# Reshaping a nanobody's interface with HPr

The starting design was a nanobody seated against a largely helical face of the phosphocarrier protein HPr.

Target sequence: MKELTVEITNESGLHARPATAFTQLAAKFASKVTIAANGKTADAKSILTVLTLGATKGTSVTLTADGADEDDALVALSEFLTTNHD

Starting nanobody: QVQLVESGGALVQPGGSLRLSCAASGFTFRDYMMRWYRQAPGKEREWVAGIGSRGRVTSYEDSVEGRFTISRDDARNTVYLQMNSLKPEDTAVYYCAAGDIFSYSGLVNYWGQGTQVTVSS

Modelled complex:
Amino acid sequence: MKELTVEITNESGLHARPATAFTQLAAKFASKVTIAANGKTADAKSILTVLTLGATKGTSVTLTADGADEDDALVALSEFLTTNHD
Amino acid sequence: QVQLVESGGALVQPGGSLRLSCAASGFTFRDYMMRWYRQAPGKEREWVAGIGSRGRVTSYEDSVEGRFTISRDDARNTVYLQMNSLKPEDTAVYYCAAGDIFSYSGLVNYWGQGTQVTVSS
């Protein structure tokens, strides 16, 4: 199990459209992935729980991954949160 | 045509160092996450290290952390793997891989041909 903390620099944060793309990316990894922000924790593969985070540009989030591909998941998901993707 | 060409593989003594290079062409390098994988004889290909498109996020497989460093030079369209304190267990073919995480396709879009690293007494 590993974790990584990043600040969201994506202009849209984790609103409906970016949250959908985020959870689809997370679902490609076999690891269990959670994302924590604003005092809340969500299953990174669940759009409904990710939306509850209220994560916007400038929000600090902590990603936790546990599985065979945990390292790759953390790099990819952190890249997603710190890169604009219109 | 997309190409990823690895170089720098060699035979080295345990405790030695090597720097692998992977030269990329045929795509917009700075938009891609870059990865190194390795495959030892008779084993499955395993992820070694990854670096985000902006060079800010890196991660390493546990057995190489503290010994290997991934880096990228966007001006030269090249990703590097600096390998220090090499062990016989690091013997493998090392592959460079590129992926655009915003693509609907798989996580890795392109693979290199590999470069052989052999660590032997």

Numbering runs sequentially along each chain, without an antibody scheme. The nanobody's Arg35 and Trp47 engaged HPr Asp72, its Met33 lay against HPr Val75 and Ala76, and its Ser53 hydrogen-bonded to HPr Glu79. CDR3 covered a patch including HPr Leu25, Phe29 and Phe80. All structures and outcomes here were computed, not measured, and real binding may differ.

Each mutant was built from and compared with the reference, the best design up to that point.

## 1. p.Ile101Val

Ile101 in CDR3 rested against HPr Leu25, Ala76, Glu79 and Phe80. With this substitution, binding was predicted to strengthen, and the mutant became the reference. Valine kept the same partners with one carbon fewer, suggesting that a smaller branched side chain fitted this mostly nonpolar patch more comfortably.

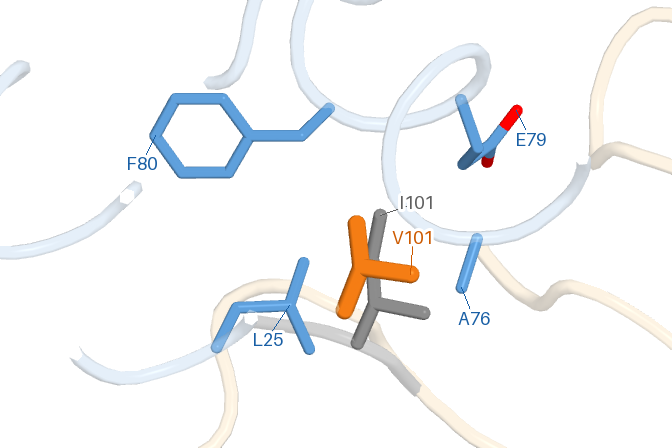
The p.Ile101Val site, with the old side chain gray, the new one orange, and HPr Leu25, Ala76, Glu79 and Phe80 blue. Each close-up shows one of several predicted models, with close polar atoms joined by dashes; the description keeps to bonds found in a majority of the models.

## 2. p.Arg35Met and p.Arg56Asn

Arg35 in CDR1 formed a salt bridge with HPr Asp72, while Arg56 in CDR2 now lacked a consistent partner. Set against the reference, this mutant was a far weaker predicted binder. It could not be placed reliably on HPr. Methionine cannot supply the bridge's positive charge, a plausible cause, although neither substitution was tested alone.

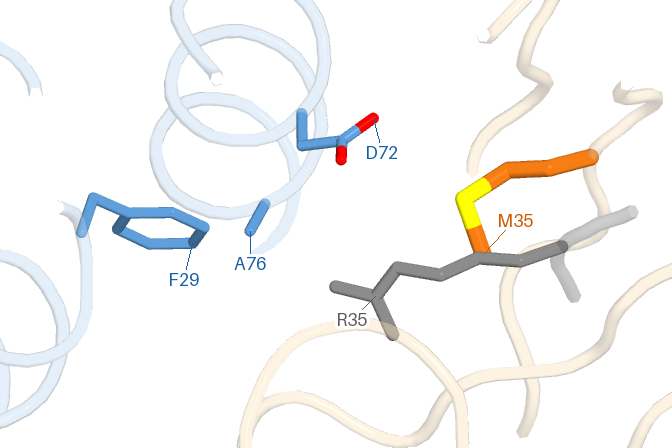
The p.Arg35Met site with HPr Phe29, Asp72 and Ala76.

## 3. p.Gly52Ala and p.Ser105His

Gly52 in CDR2 grazed HPr Val75 and Glu79, and the backbone of Ser105 in CDR3 hydrogen-bonded to HPr Lys28. The bottom line was poorer predicted binding. Both positions kept their contacts, but nanobody Val57 and Ser59 lost some of theirs, perhaps reflecting a small displacement of CDR2.

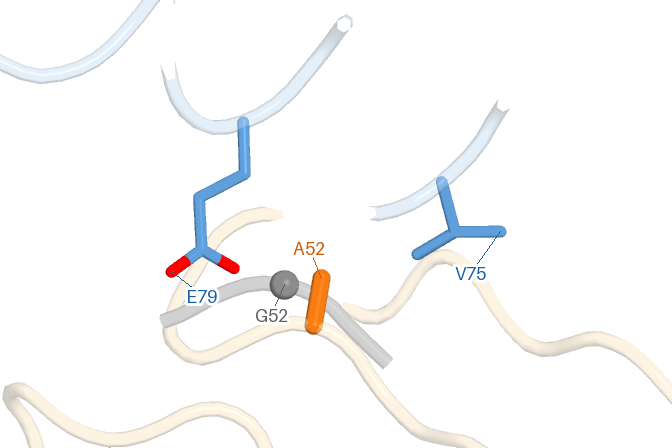
The p.Gly52Ala site with HPr Val75 and Glu79.

## 4. p.Ser59Tyr and p.Phe102Ala

Ser59 in CDR2 touched HPr Asp71 and Val75, while Phe102 in CDR3 lay against HPr Phe80, Thr83 and His85. Modelled binding after these substitutions was greatly reduced. The nanobody shifted, its Tyr59 reaching HPr Lys2, Leu4 and Leu74, and its Ala102 leaving the patch the ring had covered. Added bulk at one site or lost bulk at the other could have been responsible.

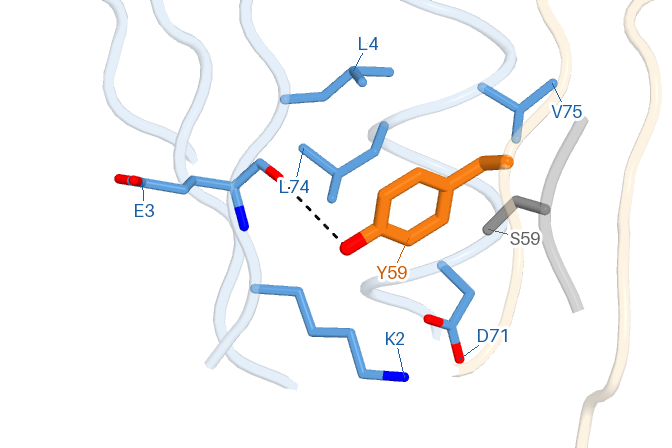
The p.Ser59Tyr site with HPr Lys2, Glu3, Leu4, Asp71, Leu74 and Val75.

## 5. p.Gly55Ser

Gly55 in CDR2 made no lasting contact with HPr. Judged against the reference, the mutant's predicted hold was neither firmer nor looser, so it was not kept. Serine hydrogen-bonded to HPr Glu79, but lost packing at nanobody Val57 and Ser59 may have offset that gain.

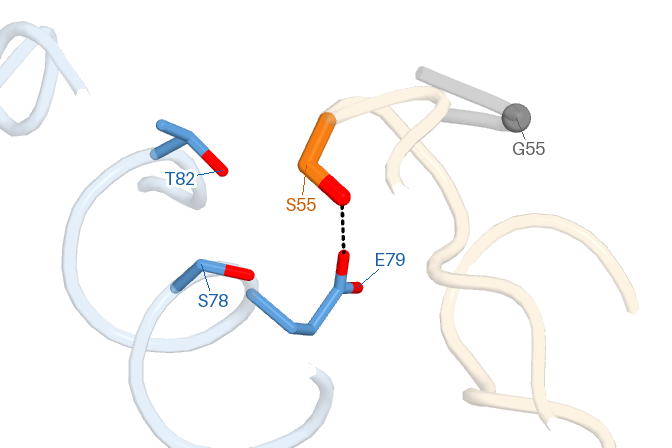
The p.Gly55Ser site, reference overlaid on the new pose, with HPr Ser78, Glu79 and Thr82.

## 6. p.Arg35His and p.Tyr104Glu

Nanobody Arg35 paired with HPr Asp72, and Tyr104 in CDR3 brushed HPr Lys28. With both substitutions applied, binding was expected to weaken sharply. No dependable pose emerged. Histidine is shorter than arginine and mostly neutral, so it probably could not sustain the salt bridge, though replacing the tyrosine may also have hurt.

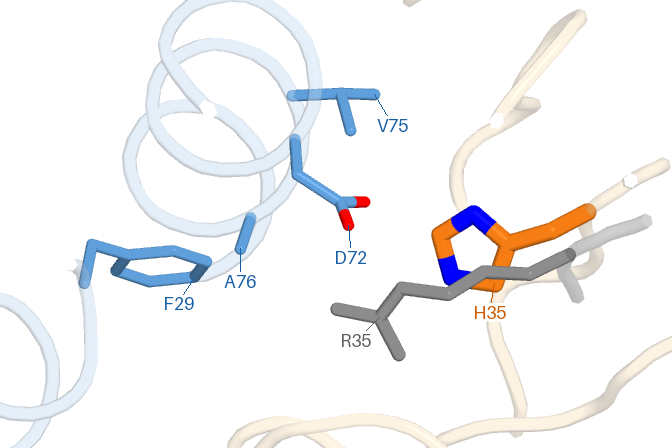
The p.Arg35His site with HPr Phe29, Asp72, Val75 and Ala76.

## 7. p.Phe102Thr

The ring of nanobody Phe102 covered HPr Phe80, Thr83 and His85. Beside the reference, this mutant was a much weaker binder in the prediction. Threonine only skimmed HPr Lys28, and the pose moved. This lone substitution showed that position 102 mattered, probably because a small polar side chain could not replace a broad aromatic surface.

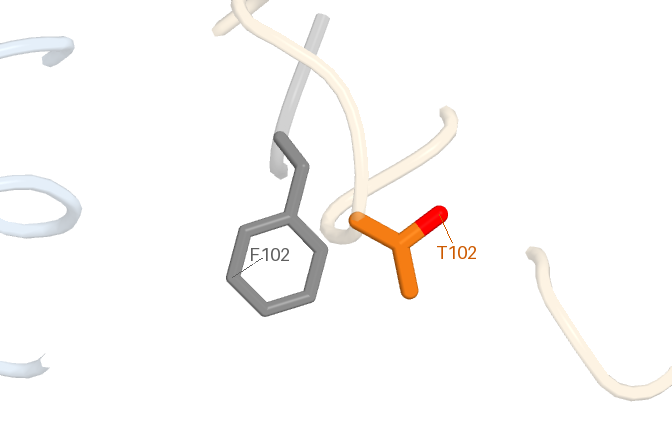
The p.Phe102Thr site, reference overlaid on the new pose, with no HPr residue near enough to draw.

## 8. p.Gly50Arg and p.Ser105Tyr

Gly50 in CDR2 lightly touched HPr Val75, and nanobody Ser105 bonded through its backbone to HPr Lys28. The verdict was far poorer predicted binding. The complex was too uncertain for contacts to be read. Both substitutions added considerable bulk, so crowding was one possible cause.

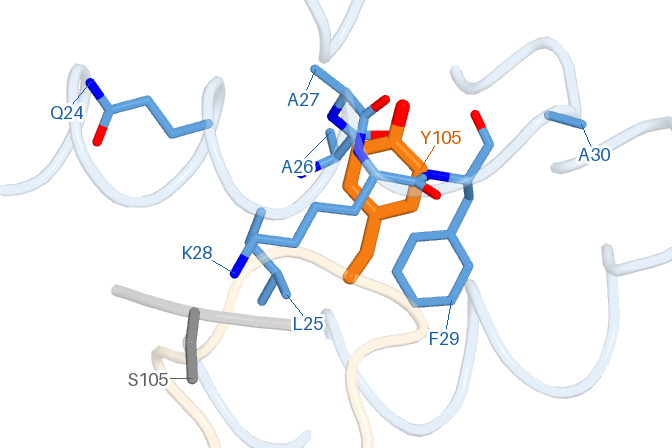
The p.Ser105Tyr site, mutant overlaid on the reference pose, with HPr Gln24 through Ala30.

## 9. p.Gly52Ala and p.Arg56Gly

In CDR2, Gly52 just reached HPr Val75 and Glu79, while Arg56 had no stable contact. Computed binding after this pair was reduced. Neither position changed partners, but neighbouring Val57 came away from HPr Val75 and Ser78. The substitutions may have acted through loop shape, since each altered where the flexible glycines lay.

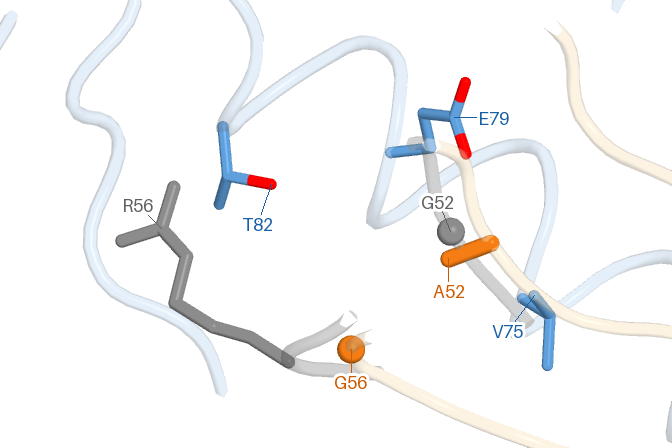
The p.Gly52Ala and p.Arg56Gly sites with HPr Val75, Glu79 and Thr82.

## 10. p.Ser105Thr and p.Leu107Asp

In CDR3, the Ser105 backbone bonded to HPr Lys28, and Leu107 leaned on HPr Lys28 and Phe29. Against the reference, the mutant's modelled hold was far looser. Neither new residue stayed in contact. Aspartate formed no salt bridge with the lysine, which suggested that this spot suited nonpolar packing, though the threonine may have contributed.

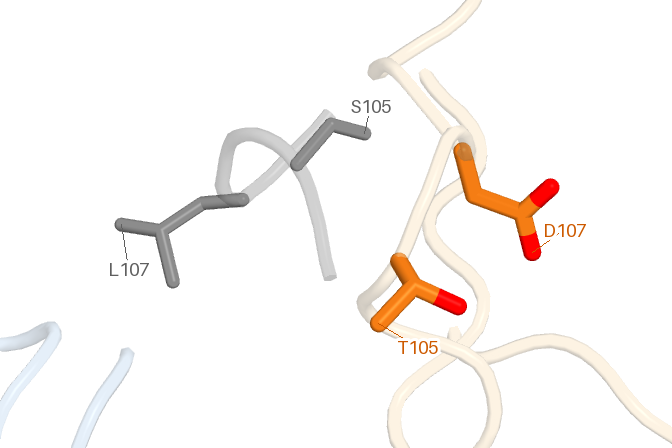
The p.Leu107Asp and p.Ser105Thr sites, reference overlaid on the new pose, with no HPr residue within drawing range.

## 11. p.Gly52Ala and p.Ser59Val

Nanobody Gly52 grazed HPr Val75 and Glu79. Nanobody Ser59 sat against HPr Asp71 and Val75, hydrogen-bonding to the aspartate's backbone. With these substitutions, binding was predicted to strengthen, and both entered the reference.

Valine gave up that bond but kept the packing, while nanobody Met33 reached HPr Glu79 and nanobody Tyr60 regained a backbone bond to HPr Lys2. Alanine had appeared in two weaker mutants, so a nonpolar match between Val59 and HPr Val75 was the likelier explanation, although it was never isolated.

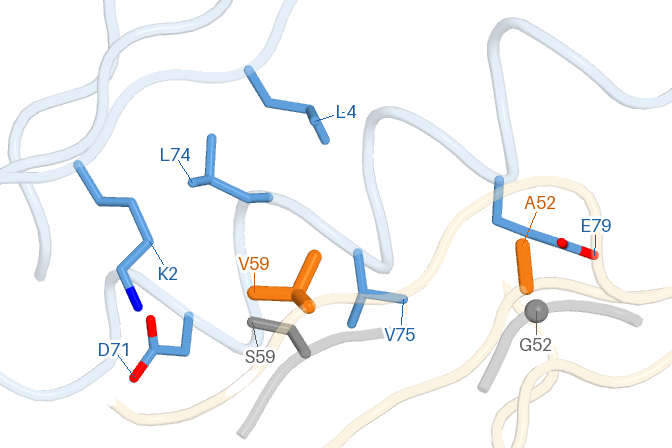
The p.Ser59Val and p.Gly52Ala sites with HPr Lys2, Leu4, Asp71, Leu74, Val75 and Glu79.

## 12. p.Gly55Ser

Nanobody Gly55 still had no regular partner. Set against the new reference, the mutant was a roughly equivalent predicted binder and was not retained. Serine met HPr Thr82 as nanobody Arg56 lost a hydrogen bond to that residue's backbone, perhaps an even trade.

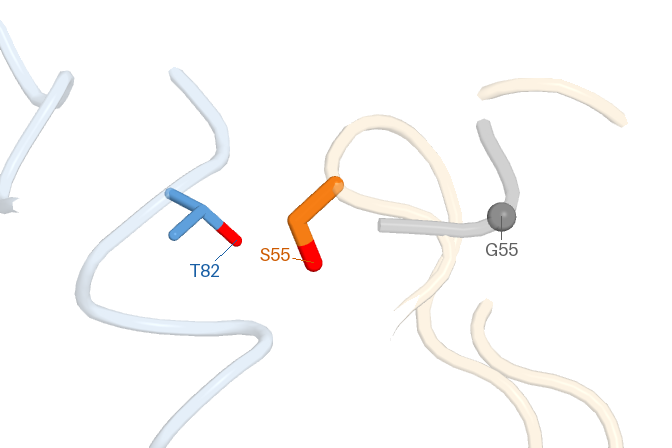
The p.Gly55Ser site beside HPr Thr82, reference overlaid on the new pose.

## 13. p.Gly55Ser and p.Tyr104Ser

Neither Gly55 nor Tyr104 of the reference consistently touched HPr. The upshot was much poorer predicted binding. Ser55 again met HPr Thr82, and Ser104 grazed HPr Lys28. Since p.Gly55Ser alone had been neutral, the loss pointed to p.Tyr104Ser. The contacts did not explain it, but the ring may have supported the shape of CDR3.

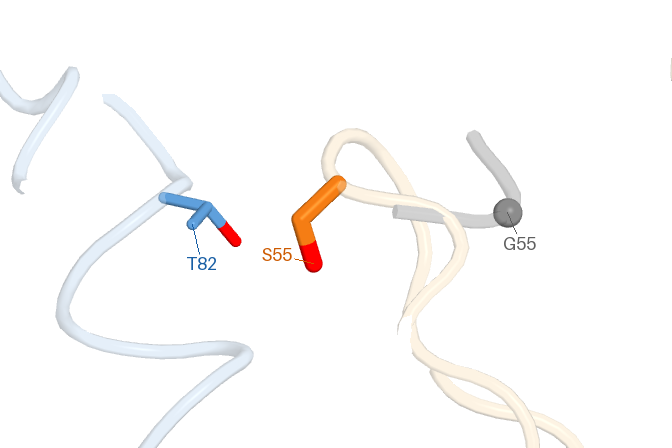
The p.Gly55Ser site and HPr Thr82, with the reference superimposed on this mutant's pose.

## 14. p.Gly55Ser and p.Asp100Asn

Gly55 in CDR2 and Asp100 in CDR3 both lacked lasting contacts with HPr. Predicted binding after these substitutions improved, and both were carried forward. Ser55 touched HPr Thr82 and nanobody Phe102 extended to HPr Asn84, yet Asn100 found no partner. Comparison with mutant 12 pointed to p.Asp100Asn, which may have helped indirectly by removing negative charge near an acidic target surface or by settling CDR3.

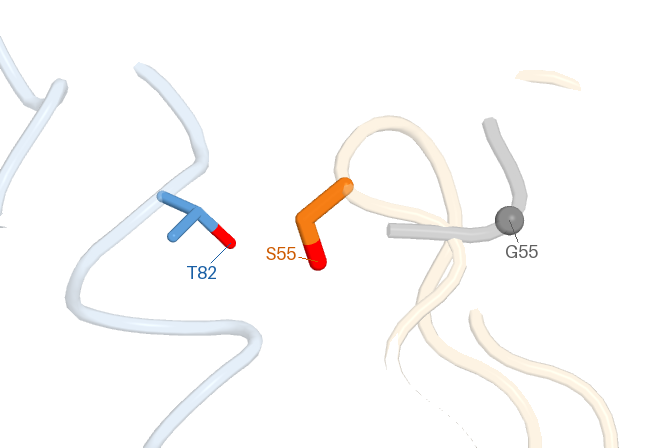
The p.Gly55Ser site near HPr Thr82, reference laid over the new pose.

## 15. p.Val59Ser and p.Ser105His

Nanobody Val59 rested on HPr Asp71 and Val75, while Ser105 no longer had a consistent contact. Judged against the reference, the mutant's predicted hold was looser. Ser59 hydrogen-bonded to HPr Asp71 but left Val75, and His105 stayed unengaged. This fitted a preference for nonpolar packing at position 59, although histidine had also featured in weaker mutant 3.

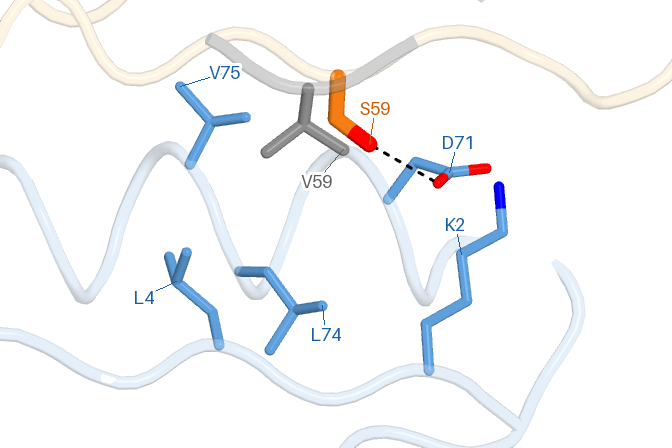
The p.Val59Ser site with HPr Lys2, Leu4, Asp71, Leu74 and Val75.

## 16. p.Ala52Arg and p.Tyr104Gln

The nanobody's Ala52 skimmed HPr Val75 and Glu79, and its Tyr104 brushed HPr Lys28. With both replaced, binding was expected to weaken greatly. Arg52 gained a salt bridge with HPr Glu79 and a hydrogen bond to HPr Thr82, but nanobody Met33, Trp47 and Ser55 lost contacts. Arginine may have crowded its neighbours, or losing the tyrosine may again have been costly.

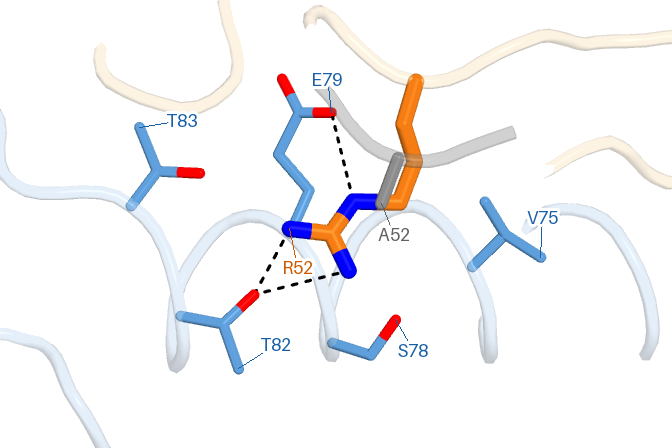
The p.Ala52Arg site with HPr Val75, Ser78, Glu79, Thr82 and Thr83.

## What HPr wants from a binder

The best design was mutant 14, carrying p.Gly52Ala, p.Gly55Ser, p.Ser59Val, p.Asp100Asn and p.Ile101Val. It was predicted to bind far better than the start, with a confidently modelled interface.

Final nanobody: QVQLVESGGALVQPGGSLRLSCAASGFTFRDYMMRWYRQAPGKEREWVAGIASRSRVTVYEDSVEGRFTISRDDARNTVYLQMNSLKPEDTAVYYCAAGNVFSYSGLVNYWGQGTQVTVSS

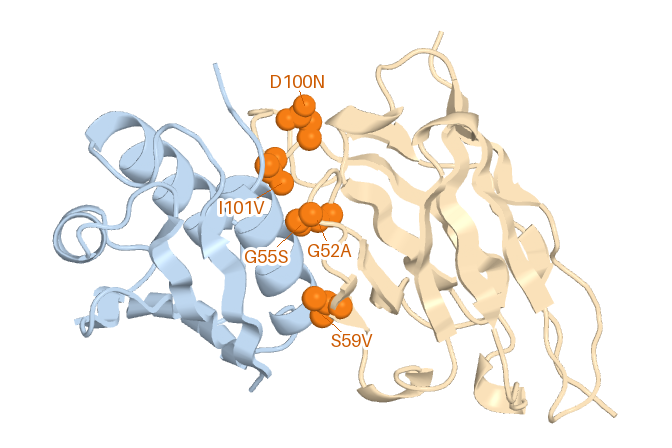
The final complex, with HPr pale blue, the nanobody pale orange and side chains differing from the start as orange spheres.

The predictions favored a positively charged Arg35, alongside Trp47, facing HPr Asp72. In CDR3 they favored nonpolar packing: compact Val101 against HPr Leu25 and Ala76, aromatic Phe102 against HPr Phe80, and probably aliphatic Leu107 against HPr Lys28 and Phe29. They also preferred neutral Asn100 and aromatic Tyr104 in that loop, despite little direct contact. In CDR2, Ser53 bonded to HPr Glu79, and Val59 seemed to suit HPr Val75.

The predictions argued against shrinking nanobody Phe102 or Tyr104. On the less direct evidence of paired substitutions, they also disfavored replacing Arg35, putting an acid at position 107, or adding bulk at positions 50, 52 and 59. A new hydrogen bond or salt bridge did not ensure better predicted binding when existing contacts were lost along the way.